A tyrosine stands on one of the target's helices, offering a ring for a binder to lean against and a hydroxyl for hydrogen bonding. Beside it lie an isoleucine and a leucine, and beyond them runs a stretch of strand and loop rich in acidic side chains. The target is a Sporocytophaga protein annotated as containing a CD-NTase-associated protein 12/Pycsar effector TIR domain, and the binder is a helical minibinder of 82 residues.

Target sequence: MNTLIFFSISSGENFQYENTLLSSLKEQLTITTFFDFDNHSEGILFGYFSRILEENKKEDQNTMVIIEASESTTKGVIPFCETLLKSKDYVKAILIGEHAIVEKMLASLKSFNKVKNPDAQDLIALIQSSISNESASR

Starting design: MEELSSEEFIKIFKELVEKGFKDSPENREKFKKVFKSKNFQKNIKKLYDELADAGDEEELHKLVETYDKAFRYYRYLKKKKQ

The two are predicted to dock like this:
Amino acid sequence: MNTLIFFSISSGENFQYENTLLSSLKEQLTITTFFDFDNHSEGILFGYFSRILEENKKEDQNTMVIIEASESTTKGVIPFCETLLKSKDYVKAILIGEHAIVEKMLASLKSFNKVKNPDAQDLIALIQSSISNESASR
Amino acid sequence: MEELSSEEFIKIFKELVEKGFKDSPENREKFKKVFKSKNFQKNIKKLYDELADAGDEEELHKLVETYDKAFRYYRYLKKKKQ
């Protein structure tokens, strides 16, 4: 697994979102590809998300997708989940917070974890555990 | 914007993003209009597709990063409408 994607769900009031959690992940994980975007992203950004998933699926590689839901807003969430599910057998997902649509749509993933208010070390441990299970199962 | 080669378009696009930071109501409105125009979005998509088809992952990533910065600035300008 060489890819981590970080998707933020918010009302859009925090468009200058500084992702210190993502920065910590970049510093401490051996993953080489990082991409972050949010539910208000437009244009080529969703296409790039889809490209990453499709390329990893072609290479028989899993993608780690971290979903940070700070609000229950629905904009962009269904398209995100539909795109993710096209590669569902190659995606491991972690939901930070709560989001009814994400939870319902991604329930069929073999690796879908929910966590509430993790610090960076809690999240890194969960990601590393998910990577270890990849080696055991695939 | 005139029709340009992909390389010329990238250069002009980067300059537009940088010049869009100059504090001027006129430049803010110009950026908002250009960024959401169908012509600009079409040219960005064309450039994306060209880089993707060529497998130029480094330049593709740079384009995506530049586009993301421009879009964040667009969202900032819409919020600061006053």

Every structure and outcome here came from computation, not experiment. Residues belong to the binder unless marked as the target's.

## Variant 1: the hydrophobic patch

In Y48→E + L60→Y + V64→L + D68→Q, the original Y48, L60 and V64 all touched target Y48, while D68 lay against target L45. Predicted binding went sharply downward, and the starting design stayed. E48 only grazed target I44, and Y60 lost target R51, although L64 and Q68 kept nonpolar contacts. Replacing an aromatic ring with a charge on a greasy surface probably contributed.

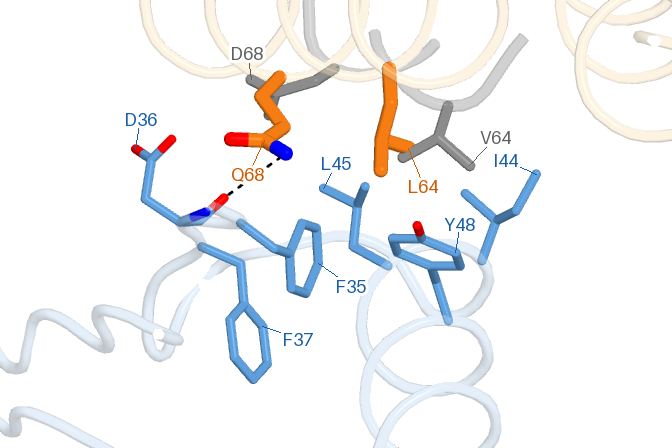
D68→Q and V64→L near target F35, D36, L45 and Y48, with old side chains gray, new ones orange and target residues blue. Only one of the repeated predictions is pictured each time, with dashes for its possible hydrogen bonds; the text counts only contacts that most of the models share.

## Variant 2: positions 40 and 65

F40→R + E65→Q changed residues that had no steady contact with the target. This variant probably bound more tightly, by the model's estimate, and became the best design so far. R40 formed a salt bridge with target E42. Q65 lay against target F35 and hydrogen-bonded to the backbone of target D36, while H61 also engaged that strand. Both mutations made the binder less negative, which plausibly suited this acidic surface.

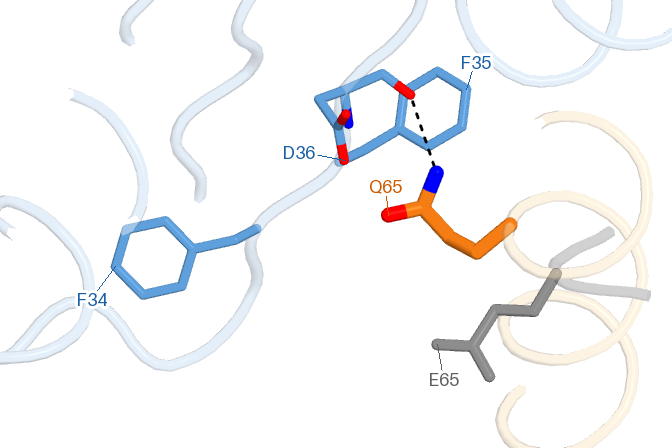
E65→Q beside target F34, F35 and D36.

## Variant 3: around target Y17

F21→L + Y73→I replaced rings that both touched target Y17. Were the binder to take on this pair, its predicted binding would stay about the same, so neither was kept. L21 lost the contact and I73 held it, suggesting that neither ring was essential.

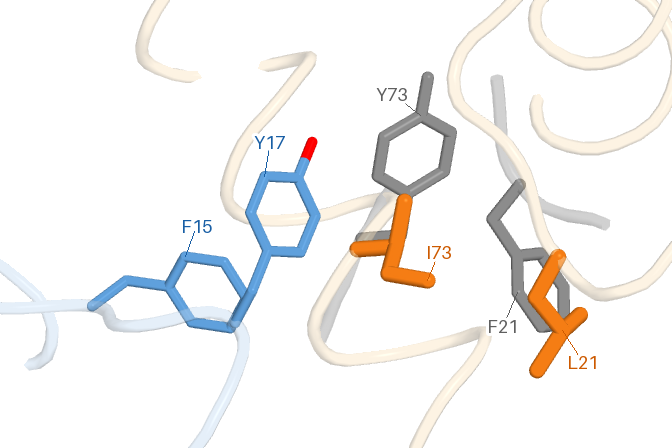
Y73→I and F21→L near target F15 and Y17.

## Variant 4: charges and a leucine

Before R40→Q + Q41→E + L60→V + K69→T, R40 and Q41 met target E42, L60 touched target Y48 and R51, and K69 brushed target Y17. Given these mutations, the model expected greatly diminished binding, and they were dropped. Q40 offered only a hydrogen bond, E41 lost contact, and V60 no longer reached target R51. Shifting toward negative charge beside target E42 was a likely cost.

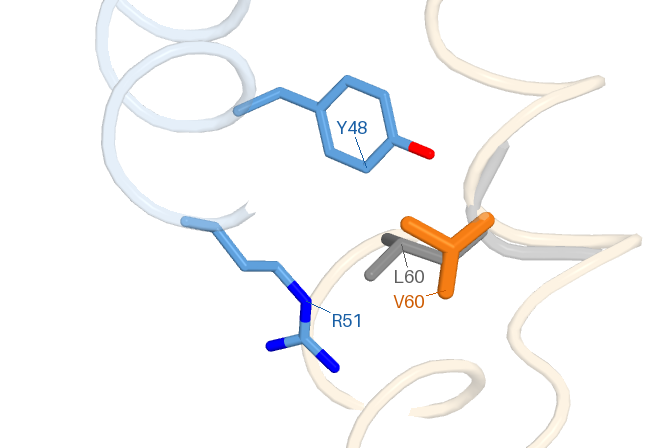
L60→V beside target Y48 and R51.

## Variant 5: along the fourth helix

H61→R + F71→W + R72→E + Y76→F altered H61 at target F34, F35 and Y48, F71 at target E42, and R72 and Y76 at target F15. R72 also formed salt bridges with target D36 and D38. The modelled variant associated about as readily as the best design so far and was not kept.

R61 touched target T33 and Y48, W71 hydrogen-bonded to the backbone of target H40, and F76 stayed on target F15. E72 put a like charge near target D38. The contacts do not explain this tolerance, but the salt bridges of R72 were evidently dispensable in this combination.

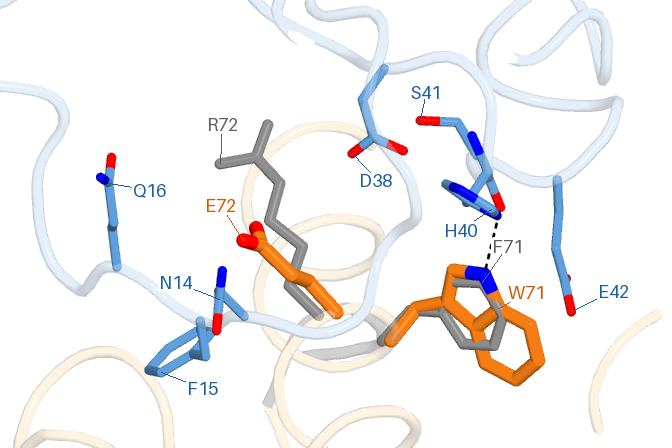
R72→E and F71→W near target F15, D38, H40 and E42.

## Variant 6: smaller side chains

D68→S + R72→V removed an aspartate that hydrogen-bonded to target S41, despite sitting near target D38, and the arginine that paired with target D36 and D38. With these introduced, predicted affinity fell, and the pair was discarded. S68 still touched target L45 and V72 target F15, but those polar links were gone. Since variant 5 tolerated losing R72, the change at 68 is the likelier cause.

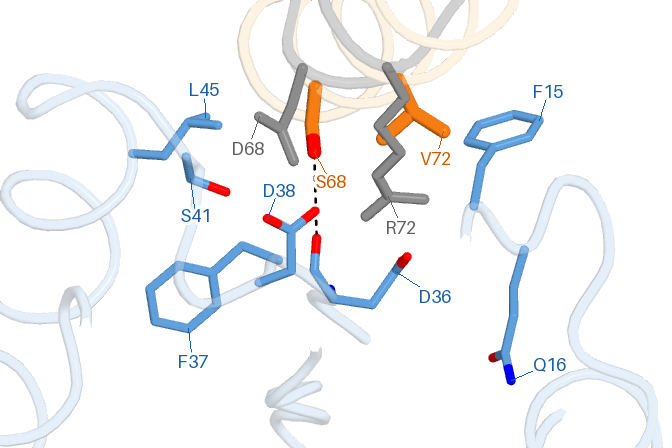
D68→S and R72→V near target F15, D36, D38, S41 and L45.

## Variant 7: scattered positions

In M1→S + K45→Q + E57→D + Y73→I, M1 had no steady contact, K45 grazed target I44, E57 paired with target R51, and Y73 touched target Y17. Predicted binding moved upward, making this the best design so far, with all four mutations joining R40 and Q65. D57 kept the salt bridge, though near the like-charged target E55, and the others touched what their predecessors had. The contacts offer no clear reason for the gain.

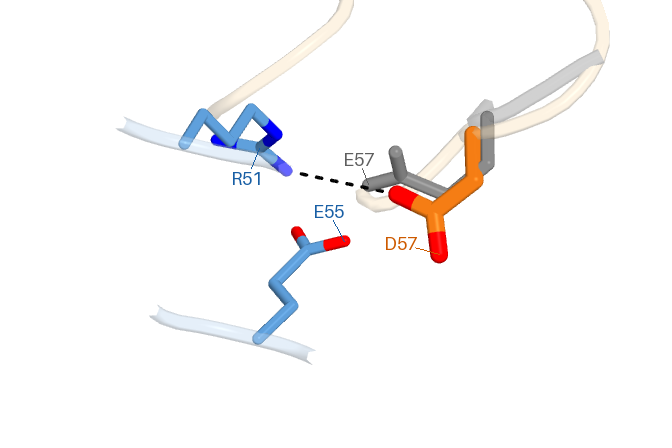
E57→D beside target R51 and E55.

## Variant 8: a proline and a tryptophan

K22→P + F71→W changed a loop residue with no steady target contact and the ring resting against target E42. The model flagged the pair as probably looser, and it was left behind. W71 again hydrogen-bonded to the backbone of target H40, so an extra bond did not guarantee a gain. Proline may have strained the loop, but the contacts do not show why.

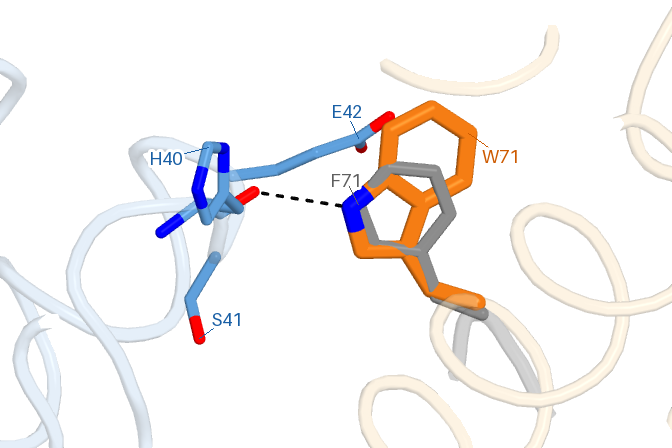
F71→W beside target H40, S41 and E42.

## Variant 9: positions 68 and 75

D68→I + R75→H replaced the partner of target S41 and an arginine that paired with target D38 and touched target H40. Taking these on brought a large predicted loss of binding, so neither stayed. I68 touched target L45 but could not hydrogen-bond through its side chain, and H75 met target F15 instead. Histidine, shorter and mostly uncharged, was probably a poor substitute beside an aspartate.

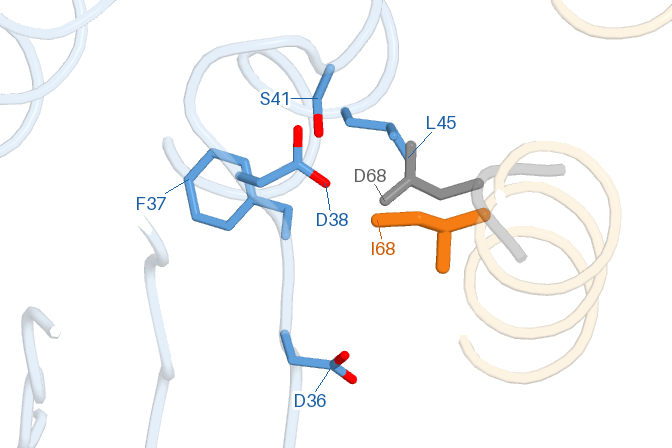
D68→I near target D36, D38, S41 and L45.

## Variant 10: the basic side chains

Q45→E + R72→L + R75→K + K79→R changed Q45, which skimmed target I44, and the residues forming salt bridges with target D36, D38 and E13. The model expected much weaker binding, and the set was rejected. It could not place this binder reliably, so no new contacts could be read. Reduced positive charge may have contributed.

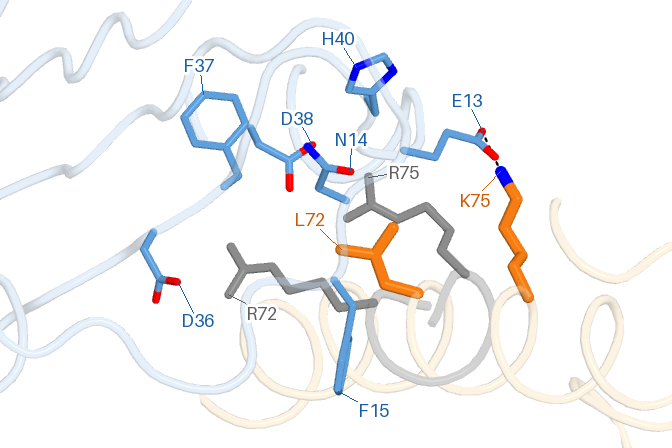
R72→L and R75→K with target E13, F15, D36, D38 and H40.

## Variant 11: facing the acidic stretch

D68→N + R72→K + R75→I + K79→E altered the link to target S41 and those same salt bridges. The variant was predicted to associate far less readily and was not carried forward. N68 hydrogen-bonded to the backbone of target D36 instead, and K72 still paired with that aspartate. However, I75 touched only target F15, and E79 hardly met target E13. Leaving target D38 and E13 without positive partners probably hurt.

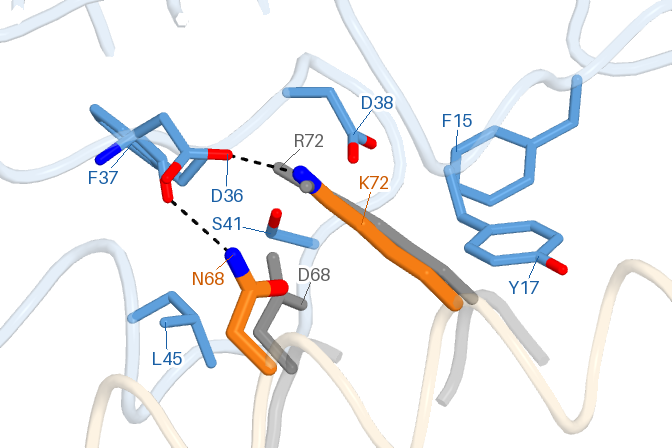
D68→N and R72→K near target F15, D36, D38, S41 and L45.

## Variant 12: toward the helix end

Before R40→H + I73→A + R75→P + K79→R, R40, R75 and K79 paired with target E42, D38 and E13 respectively, and I73 touched target Y17. Computed affinity fell steeply, and the mutations were dropped. A73 touched target F15 and Y17, but H40, P75 and R79 had no lasting contacts. Proline may have distorted the helix, which could explain why R79 lost its partner despite keeping its charge.

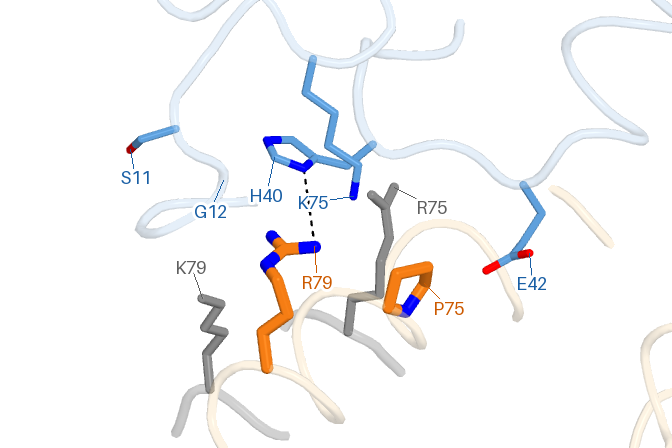
K79→R and R75→P near target G12, H40 and E42, with the old binder laid onto the new pose.

## Variant 13: positions 23 and 44

D23→N + I44→M changed a loop residue hydrogen-bonded to target Y17 and the isoleucine nestled against target I44. Predicted binding headed downward, so the pair was not kept. M44 preserved its contact, while N23 lost target Y17. Aspartate may accept the tyrosine's hydrogen bond better, though flexible methionine could also have fitted less snugly.

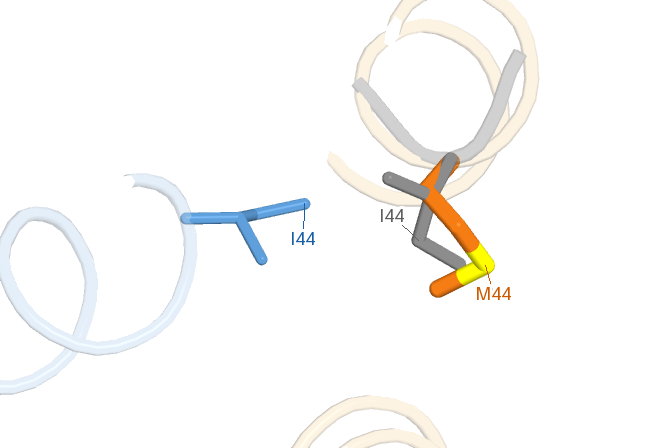
Binder I44→M beside target I44.

## Variant 14: around target Y48

In Q41→Y + Y48→N + D57→P + L60→M, Q41 had touched target E42, Y48 had covered target I44 and Y48, and D57 and L60 had met target R51. This set was flagged as probably far looser and discarded, with no dependable binding arrangement modelled. As in variant 1, a smaller polar residue at 48 probably covered the patch poorly. Proline at 57 also could not form a salt bridge.

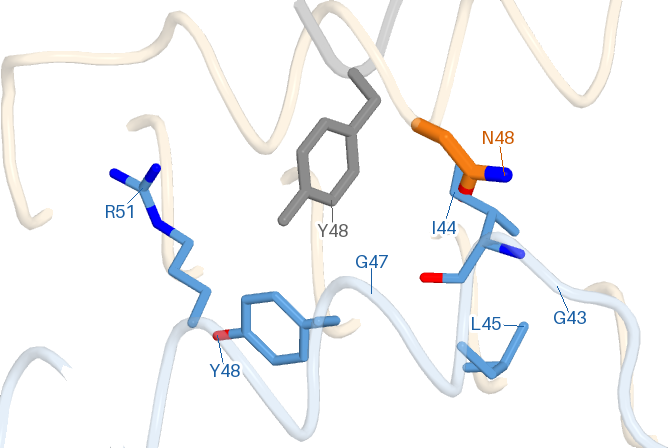
Binder Y48→N near target I44, L45, Y48 and R51, with the variant laid onto the earlier design's pose.

## Variant 15: rings beside target E42

D23→H + R40→Y + F71→W + K79→S changed contacts with target Y17 (D23), E42 (R40 and F71) and E13 (K79). Adopting them would mean a predicted loss of binding, and none was kept. H23 and S79 lost their partners, while Y40 hydrogen-bonded to target E42 and W71 to the backbone of target H40. The new bonds apparently did not repay the lost charge pairing.

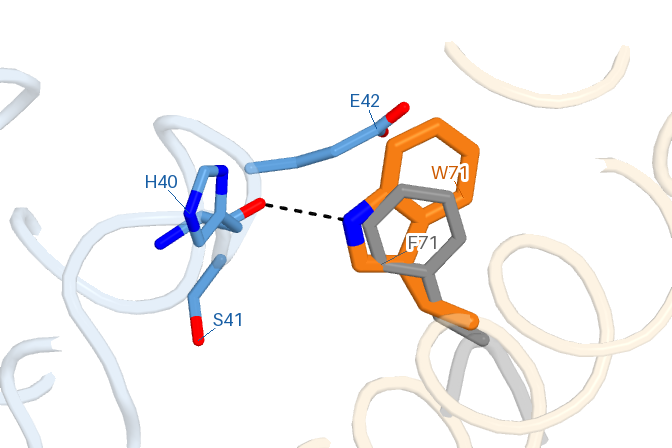
F71→W in this variant, near target H40, S41 and E42.

## Variant 16: around target I44

Before R40→Y + I44→V + Y67→M + Y76→I, R40 and Y67 made polar contacts with target E42, I44 and Y67 touched target I44, and Y76 met target F15. The model expected greatly diminished binding, and the set was dropped. Y40 hydrogen-bonded to target E42 and I76 kept target F15, but M67 lost target E42 and V44 scarcely reached target I44. Thinner packing and a missing salt bridge probably combined.

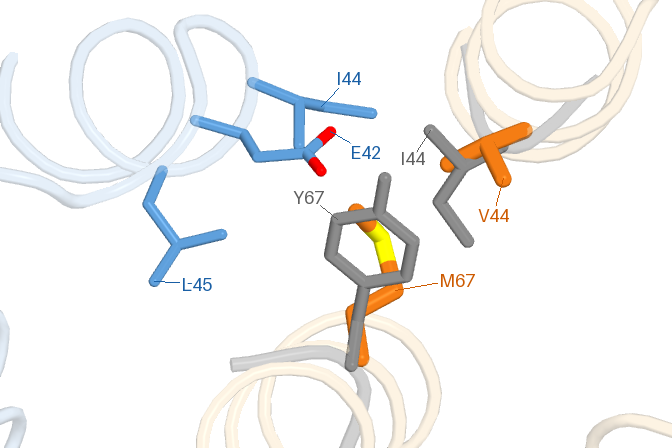
Y67→M and I44→V near target E42, I44 and L45.

## What the target wants

The overall best was variant 7, carrying M1→S + F40→R + K45→Q + E57→D + E65→Q + Y73→I. It was predicted to bind far better than the start, with a confidently modelled interface.

Final design: SEELSSEEFIKIFKELVEKGFKDSPENREKFKKVFKSKNRQKNIQKLYDELADAGDDEELHKLVQTYDKAFRIYRYLKKKKQ

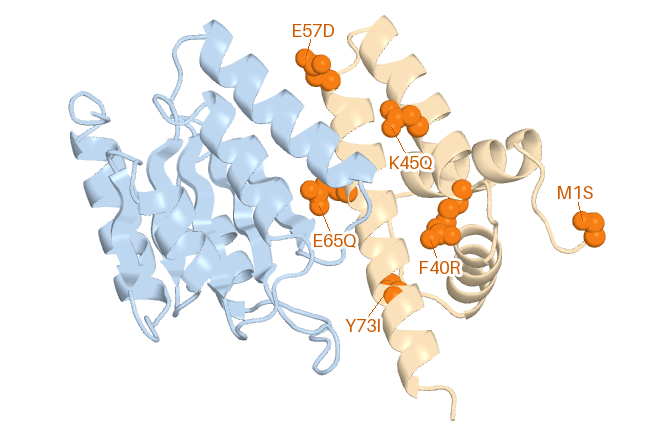
The final complex, with the target pale blue, the binder pale orange and side chains that differ from the start as orange spheres.

Mutations always came in groups, so preferences at single positions remain inferences. The predictions favor full nonpolar coverage of target I44 and Y48, supplied by binder I44, Y48, L60, V64 and Y67. They also favor positive partners for the target's acids: R40 for target E42, R75 for target D38 and K79 for target E13. Every variant that replaced R75 fared far worse, whereas R72 could be replaced in one combination.

Polar detail appeared to matter too, with Q65 along the target's strand, D23 at target Y17 and an acid at 57 facing target R51. D68 looks worth keeping despite its acidic neighbor, since every replacement lost the bond to target S41 and came with weaker predicted binding. Position 73 needed no ring. The predictions argue against polar or shortened side chains on the hydrophobic patch, proline in the fourth helix, and stripping several positive charges from the face that meets the target's acids.